The target is a Roadblock/LAMTOR2 domain-containing protein from Chloroflexota: MAEMTFEETLERINSEGNFRASVLASSDGLPIAAAASPYDPELTAAMVGLLRSVAQQTRTQVGMAQLDEVSLRATDRLRLICRCFQIDGEDFILAVLVPREQRYYRKITNRALRELRSAWRSMTGS

The starting design is a 64-residue minibinder: DDDDDFQRIVMTLEEFLAILREQFRRDGGDDDDDEEEELFEEIIAFLHRLFPGPIEVEIVFRNN

Modelled complex:
Amino acid sequence: MAEMTFEETLERINSEGNFRASVLASSDGLPIAAAASPYDPELTAAMVGLLRSVAQQTRTQVGMAQLDEVSLRATDRLRLICRCFQIDGEDFILAVLVPREQRYYRKITNRALRELRSAWRSMTGS
Amino acid sequence: DDDDDFQRIVMTLEEFLAILREQFRRDGGDDDDDEEEELFEEIIAFLHRLFPGPIEVEIVFRNN
Repeated sequence: MAEMTFEETLERINSEGNFRASVLASSDGLPIAAAASPYDPELTAAMVGLLRSVAQQTRTQVGMAQLDEVSLRATDRLRLICRCFQIDGEDFILAVLVPREQRYYRKITNRALRELRSAWRSMTGS
Repeated sequence: DDDDDFQRIVMTLEEFLAILREQFRRDGGDDDDDEEEELFEEIIAFLHRLFPGPIEVEIVFRNN
């Protein structure tokens, strides 16, 4: 079975999780892929890269633990969830806009991270 | 079992952004790059369009 592209994975998780948008970015804040986002991809990627950078600075309060998630939550209905992960030593961010009703976003994005790793490795060879 | 291998830090958006603003002010010598400041302000405006109201930030670290 052929592996899914980045965009196909993002489109699938949006449908599966009812996410309002999804973006894959490098930790440097550069957009790699996006699905269903009505927002400028360069601005979105820059924002999530900055969120990761600030969050990483709090690591000294928790020792040598690895950054897993940064989330922004308002009192209304939406959350911005940024899942931080590595593929072969490179840092990436999967960001999703999640409605309050979606209780399984971590399960859905965990599966997506595995698919994105496979797609990245296929594109970069070896 | 690994279900308790997370540590969480919770703060307000203003506390979170203060960390960022202090980082920018740390280089307070002859930094005259208005483009970075404009990008920062654009990102802040973007966040407020996404979240019109009080925002809580949660940061999750995985142990080991």

The site has two parts. A target helix presents a largely hydrophobic face, including Met47, Leu50, Leu51 and Val54, which the binder covers with two helices. Beside it, a target strand running from Gln66 to Arg73 pairs with the binder's second strand through backbone hydrogen bonds.

All structures and binding outcomes here are computed, not measured. Each design is compared with its parent, the best design so far. Three-letter names refer to the target's residues, while the binder's are spelled out or given by position.

Is the predicted effect of changing valine 60 to asparagine and arginine 62 to threonine positive, negative or null?

Result: Strongly negative. Both strand positions keep their backbone hydrogen bonds, but position 60 stops packing on Glu69 and position 62 gives up its salt bridge to Asp68. Losing that charge pair is a plausible cost, though the changes come together.

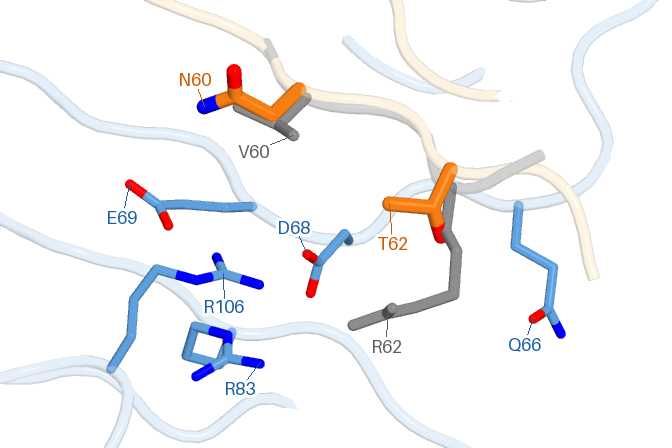
Valine 60 to asparagine and arginine 62 to threonine near Asp68 and Glu69, with old side chains gray, new ones orange and target residues blue. Throughout, dashed lines are the polar contacts of just the one model drawn; only those that persist from model to model count as bonds in the text.

What's the binding verdict on phenylalanine 16 to tryptophan with isoleucine 59 to leucine?

Result: Unfavorable, with much weaker predicted binding. The larger ring on the binder's first helix trades Ala55 for Leu50, while leucine 59 adds Thr58 and Val70. Neighboring binder residues lose contacts, so the new shapes may disturb the fit.

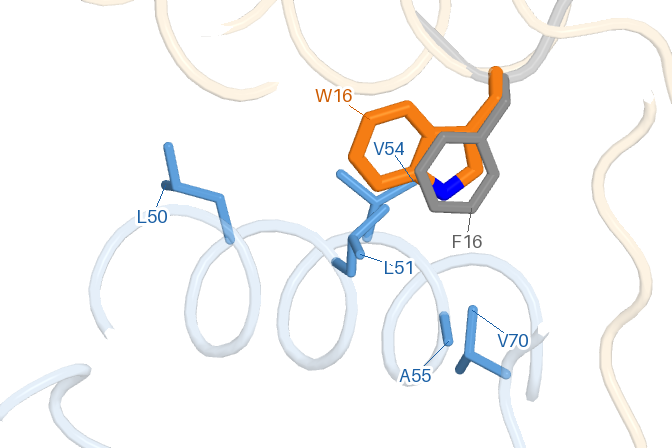
Phenylalanine 16 to tryptophan, with Leu50, Leu51, Val54 and Ala55.

If we change valine 60 to glutamate and phenylalanine 61 to leucine, do we lose affinity?

Result: Yes, predicted affinity falls sharply. Glutamate 60 puts a negative charge beside Glu69 and loses the backbone bond to Asp68. Leucine 61 reaches Met64 but leaves Val62, Ala65 and Gln66, which the ring covered. Repulsion and poorer packing could both contribute.

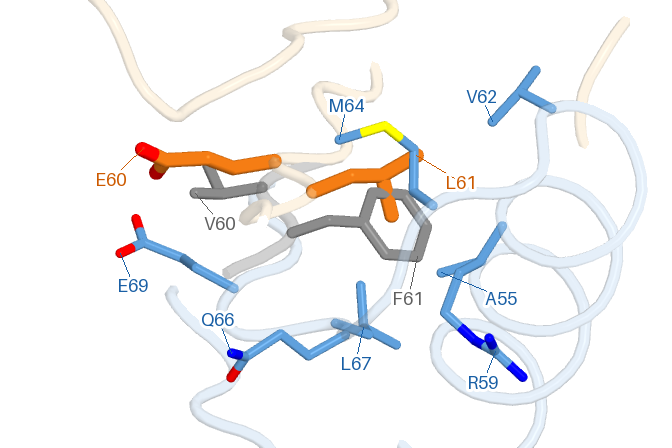
Phenylalanine 61 to leucine and valine 60 to glutamate, with Arg59, Met64, Leu67 and Glu69.

Should we avoid combining phenylalanine 40 to valine, glutamate 42 to isoleucine, glutamate 56 to leucine and isoleucine 59 to glycine?

Result: Yes, predicted binding drops steeply. Valine 40 no longer reaches Leu50, and glycine 59 has no side chain to rest on Ala55. Glycine also tends to destabilize strands. Position 42 still meets Leu43, and leucine 56 packs against Arg73, evidently without making up the difference.

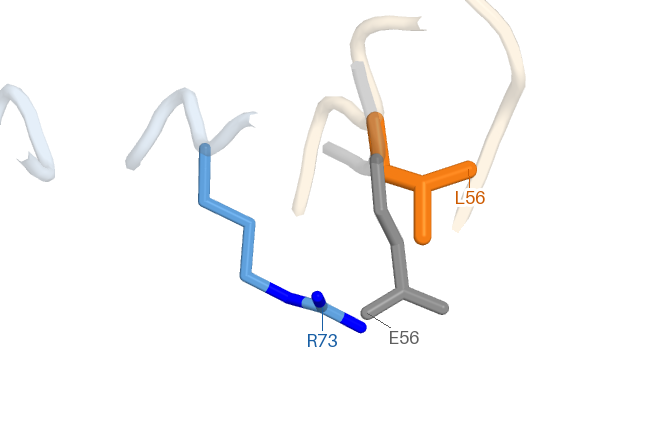
Glutamate 56 to leucine, beside Arg73.

True or false: with phenylalanine 6 to aspartate, isoleucine 43 to asparagine, phenylalanine 51 to tyrosine and arginine 62 to lysine, the binder falls behind its parent.

Result: True, it is predicted to bind far less well. The binder shifts on the target. Polar asparagine 43 abandons the hydrophobic patch of Ala46, Met47 and Leu50, and tyrosine 51 leaves Leu72 and Leu80 for Arg77. Lysine 62 stays positive but makes no salt bridge to Asp68.

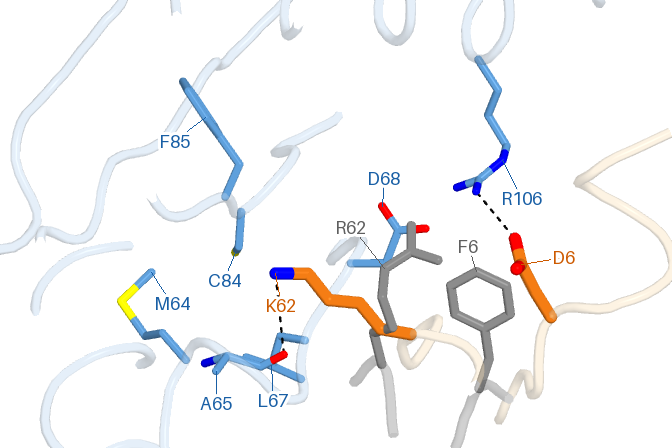
Arginine 62 to lysine and phenylalanine 6 to aspartate, with Ala65, Leu67, Asp68 and Arg106.

Is the predicted effect of phenylalanine 16 to tyrosine, glutamate 42 to lysine, isoleucine 59 to glutamate and asparagine 63 to serine positive, negative or null?

Result: Negative. Tyrosine 16 keeps the old packing and hydrogen-bonds to the backbone of Leu51 and Ala55, while glutamate 59 bonds to Thr58. Lysine 42 only grazes Leu43. The new bonds may not repay the cost of taking polar groups out of water.

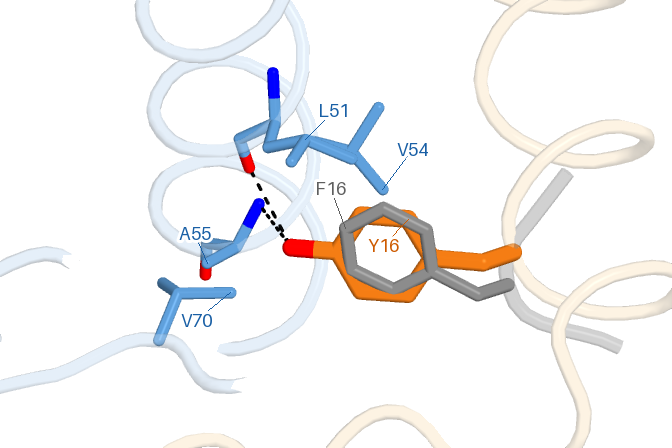
Phenylalanine 16 to tyrosine, with Leu51, Val54 and Ala55.

What's the verdict on phenylalanine 16 to asparagine, isoleucine 55 to glutamine, valine 57 to phenylalanine and phenylalanine 61 to valine?

Result: Unfavorable, with weaker predicted binding. Asparagine 16 holds only Val54, and valine 61 only Met64 and Leu67. The new ring at 57 spreads onto Leu51, Val54 and Ala55, but apparently cannot offset the other changes.

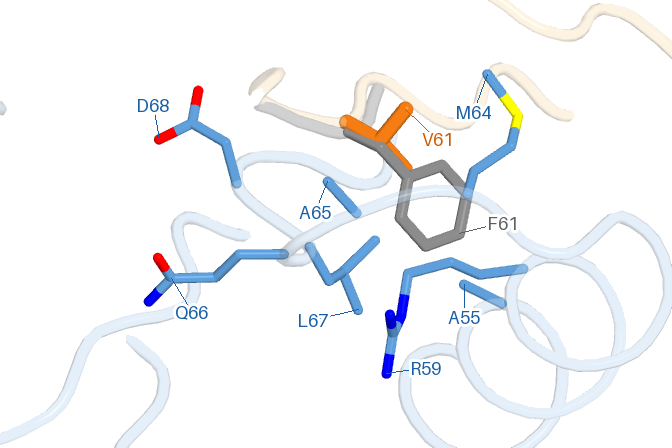
Phenylalanine 61 to valine, with Arg59, Met64 and Leu67.

If we change phenylalanine 46 to asparagine and phenylalanine 61 to valine, do we lose affinity?

Result: Yes, predicted affinity falls a long way. The ring at 46, on the binder's second helix, lay across Tyr39, Leu43, Thr44 and Met47, whereas asparagine meets only Ala46. Valine 61 hardly reaches the target. The binder shifts, suggesting that these large side chains help seat it.

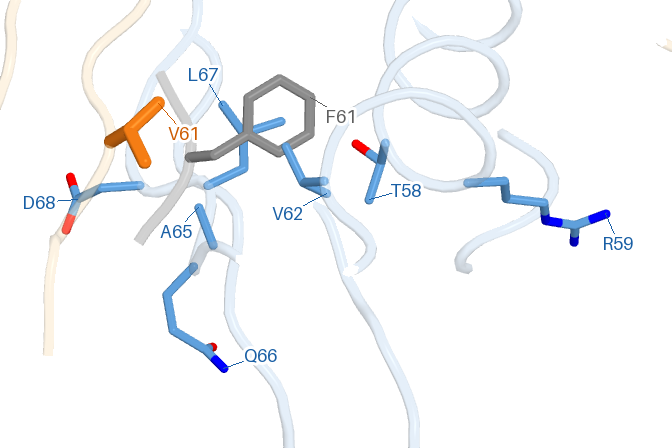
Phenylalanine 61 to valine, with Gln66, Leu67 and Asp68.

Should we avoid phenylalanine 46 to methionine, glutamate 58 to serine, isoleucine 59 to methionine and valine 60 to glutamine?

Result: Not necessarily; the set is predicted to be neutral. Methionine 46 covers the same residues as the ring, so a long hydrophobic chain seems able to stand in. Methionine 59 adds Thr58 and Val70, and positions 58 and 60 keep their backbone bonds. The parent stays.

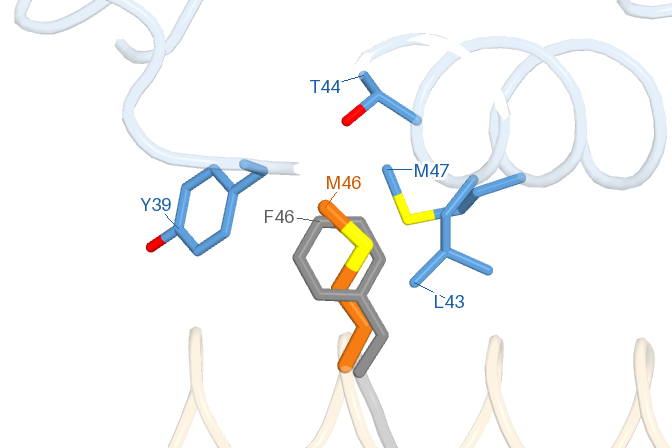
Phenylalanine 46 to methionine, with Tyr39, Leu43, Thr44 and Met47.

True or false: with glutamate 42 to aspartate, glutamate 56 to glycine, glutamate 58 to asparagine and isoleucine 59 to valine, the binder falls behind its parent.

Result: True, it is predicted to bind less well. The strands stay paired and valine 59 still meets Ala55, but the shorter aspartate 42 slips away from Leu43. Removing two acids near Arg73 may cost some attraction, and glycine may loosen the strand.

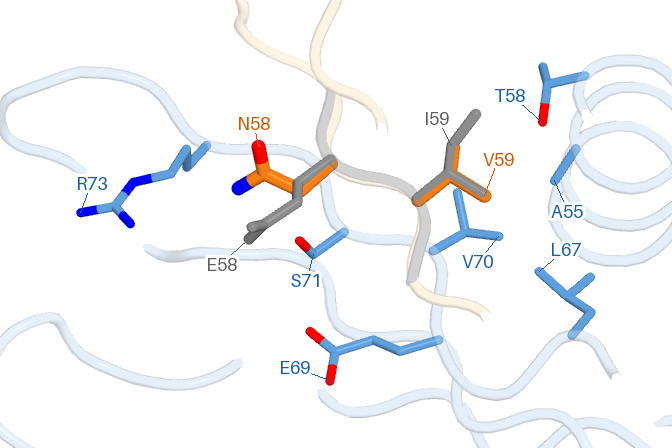
Glutamate 58 to asparagine and isoleucine 59 to valine, with Ala55, Ser71 and Arg73.

Is the predicted effect of glutamine 23 to arginine, phenylalanine 40 to leucine, leucine 50 to isoleucine and valine 60 to threonine positive, negative or null?

Result: Positive, and this design becomes the parent. Arginine 23 hydrogen-bonds to Ser53 instead of Gln57, while still lying against the latter. Threonine 60 keeps the backbone bonds and offers a polar, strand-friendly side chain beside Asp68 and Glu69. Positions 40 and 50 actually lose packing, so the contacts explain the gain only partly, and no single change can claim it.

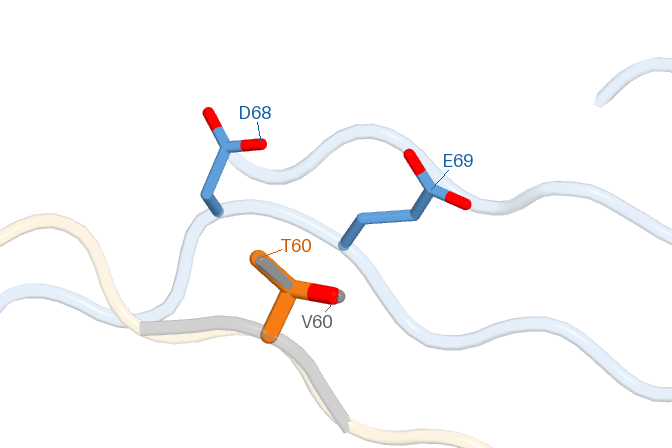
Valine 60 to threonine, with Asp68 and Glu69.

What's the binding verdict on leucine 40 to valine with phenylalanine 61 to tyrosine?

Result: Indifferent, with no real predicted change, so the parent stays. Valine 40 settles against Leu50. Tyrosine 61 preserves the ring's packing and adds hydrogen bonds to the backbone of Ala55 and Arg59, with no net benefit from the pair of changes.

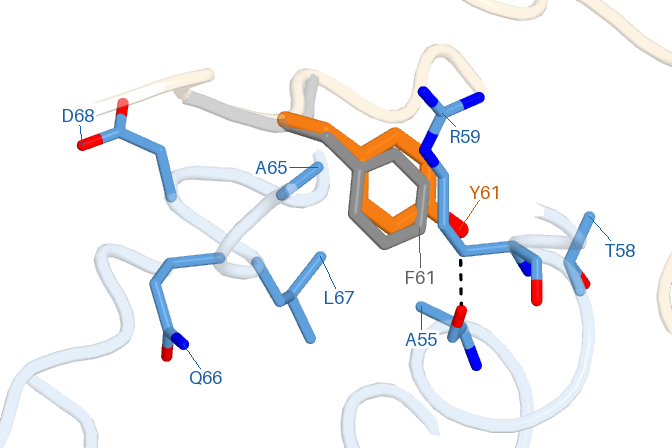
Phenylalanine 61 to tyrosine, with Ala55, Arg59, Gln66 and Leu67.

If we change proline 54 to tryptophan, glutamate 58 to glutamine, threonine 60 to arginine and arginine 62 to methionine, do we lose affinity?

Result: Yes, predicted affinity falls. Arginine 60 sits close to the like-charged Arg106, and methionine 62 touches Asp68 but cannot form a salt bridge. The positive charge seems to have moved to a less suitable spot. Tryptophan 54, despite its size, stays on the fringe.

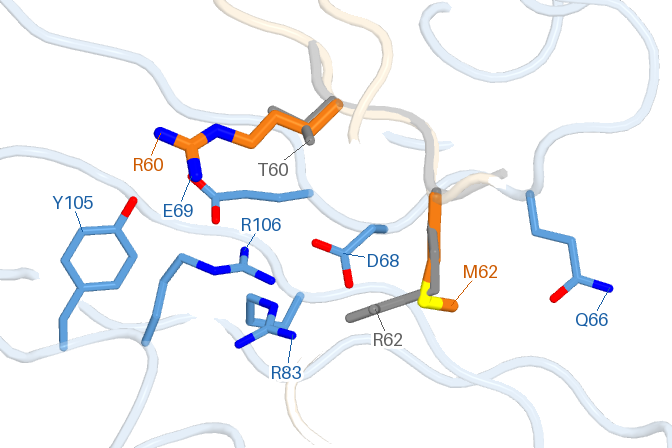
Threonine 60 to arginine and arginine 62 to methionine, with Asp68, Glu69 and Arg106.

Should we avoid phenylalanine 6 to valine, leucine 20 to phenylalanine, phenylalanine 46 to leucine and phenylalanine 61 to methionine?

Result: Not necessarily; predicted binding is about level, and the parent stays. Valine 6 lets go of Arg106, while position 20 keeps Leu50 and Val54. Leucine 46 retains Tyr39, Leu43 and Met47, and methionine 61 retains Gln66 and Leu67. Neither 46 nor 61 appears to need a ring.

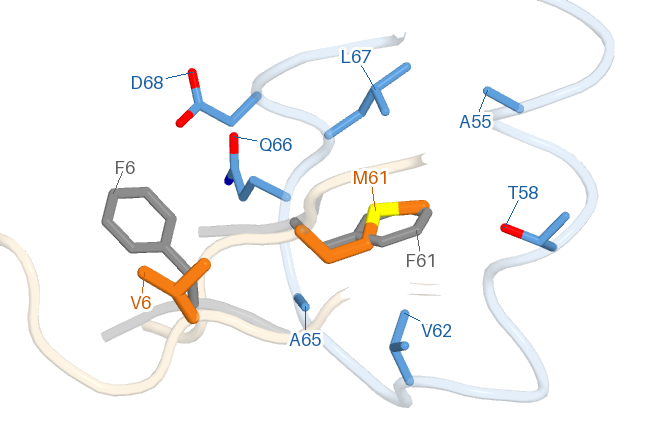
Phenylalanine 61 to methionine and phenylalanine 6 to valine, with Gln66, Leu67 and Asp68.

True or false: with glutamate 56 to lysine, isoleucine 59 to phenylalanine, threonine 60 to isoleucine and arginine 62 to isoleucine, the binder falls behind its parent.

Result: True, it is predicted to bind less well. In this parent, glutamate 56 forms a salt bridge with Arg73 and arginine 62 with Asp68, and both are lost. New packing by phenylalanine 59 on Val54 and Val70, and by isoleucine 60 on Glu69, seems a poor substitute.

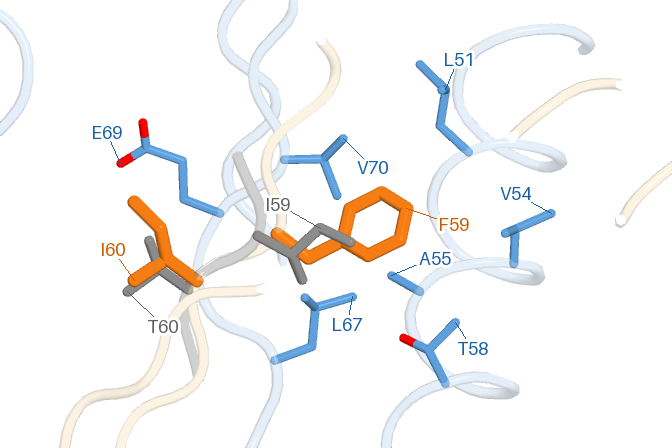
Isoleucine 59 to phenylalanine and threonine 60 to isoleucine, with Val54, Ala55, Glu69 and Val70.

Is the predicted effect of leucine 20 to alanine with leucine 47 to isoleucine positive, negative or null?

Result: Positive, and both changes carry into the new parent. Alanine 20 gives up Leu50 and only brushes Val54, while position 47 stays on Met47. Elsewhere, isoleucine 50 gains Met47 and glutamate 58 forms a salt bridge with Arg73. The binder may settle a little differently, though the changed residues' own contacts do not explain the gain.

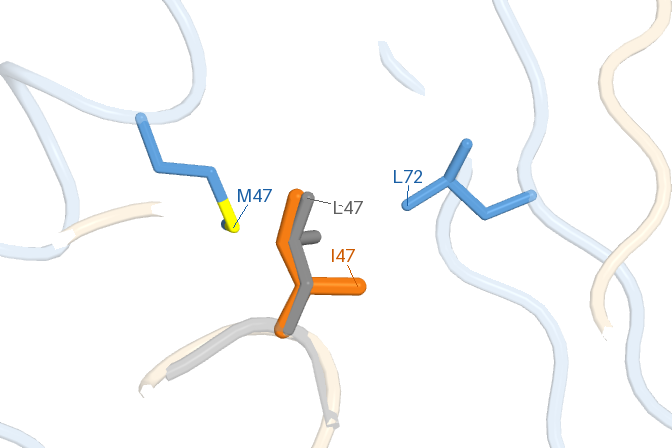
Leucine 47 to isoleucine, with Met47 and Leu72.

What's the verdict on methionine 11 to threonine, alanine 20 to leucine, arginine 23 to glutamine and valine 57 to serine?

Result: Unfavorable, with much weaker predicted binding. Leucine 20 regains Leu50 and Val54, but glutamine 23 loses the hydrogen bond to Ser53, and serine 57 scarcely meets Leu72, where valine packed. Positions 20 and 23 merely return to their starting residues, so the polar serine facing a leucine is a reasonable suspect, though it is not tested alone.

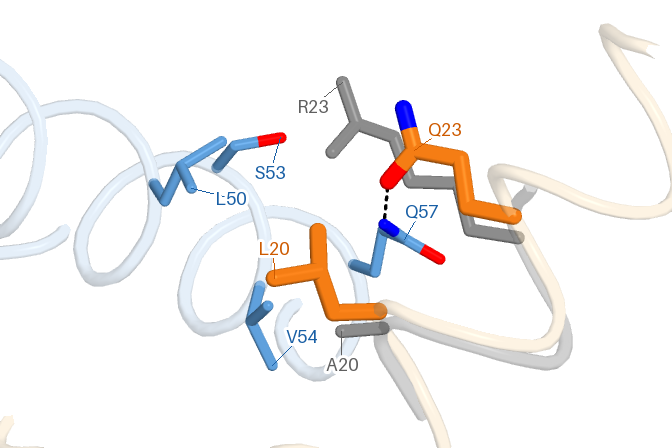
Arginine 23 to glutamine and alanine 20 to leucine, with Leu50, Ser53, Val54 and Gln57.

The best design overall carries alanine 20, arginine 23, leucine 40, isoleucine 47, isoleucine 50 and threonine 60. It is predicted to bind better than the start, with a confidently modelled interface: DDDDDFQRIVMTLEEFLAIARERFRRDGGDDDDDEEEELLEEIIAFIHRIFPGPIEVEITFRNN

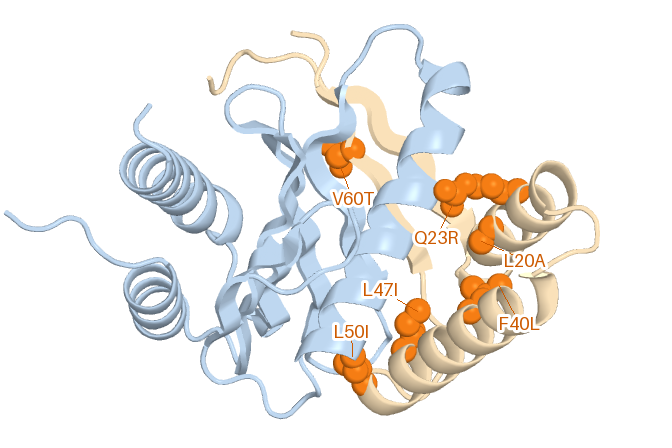
The final complex, with the target pale blue, the binder pale orange and side chains that differ from the start as orange spheres.

So what does this target want? The predictions favor hydrophobic cover for its helix: phenylalanine 16 on Leu51, Val54 and Ala55, isoleucine 43 on Met47 and Leu50, and phenylalanine, methionine or leucine at 46 against Tyr39 and Leu43. Phenylalanine 51 and valine 57 cover Leu72. Position 59 suits isoleucine or methionine, and 61 suits phenylalanine, tyrosine or methionine. Position 20 can be small, with arginine 23 nearby to reach Ser53.

Along the paired strands, the predictions favor intact backbone bonds and matched charges: glutamates at 56 and 58 by Arg73, arginine 62 by Asp68, and an uncharged residue such as threonine at 60. Most changes were tried in groups, so these preferences are inferences. They argue against glycine in the strand, a charge at 60, replacing arginine 62, and small polar residues at 16, 43, 46 or 57. Extra bulk or an extra hydrogen bond does not reliably improve predicted binding.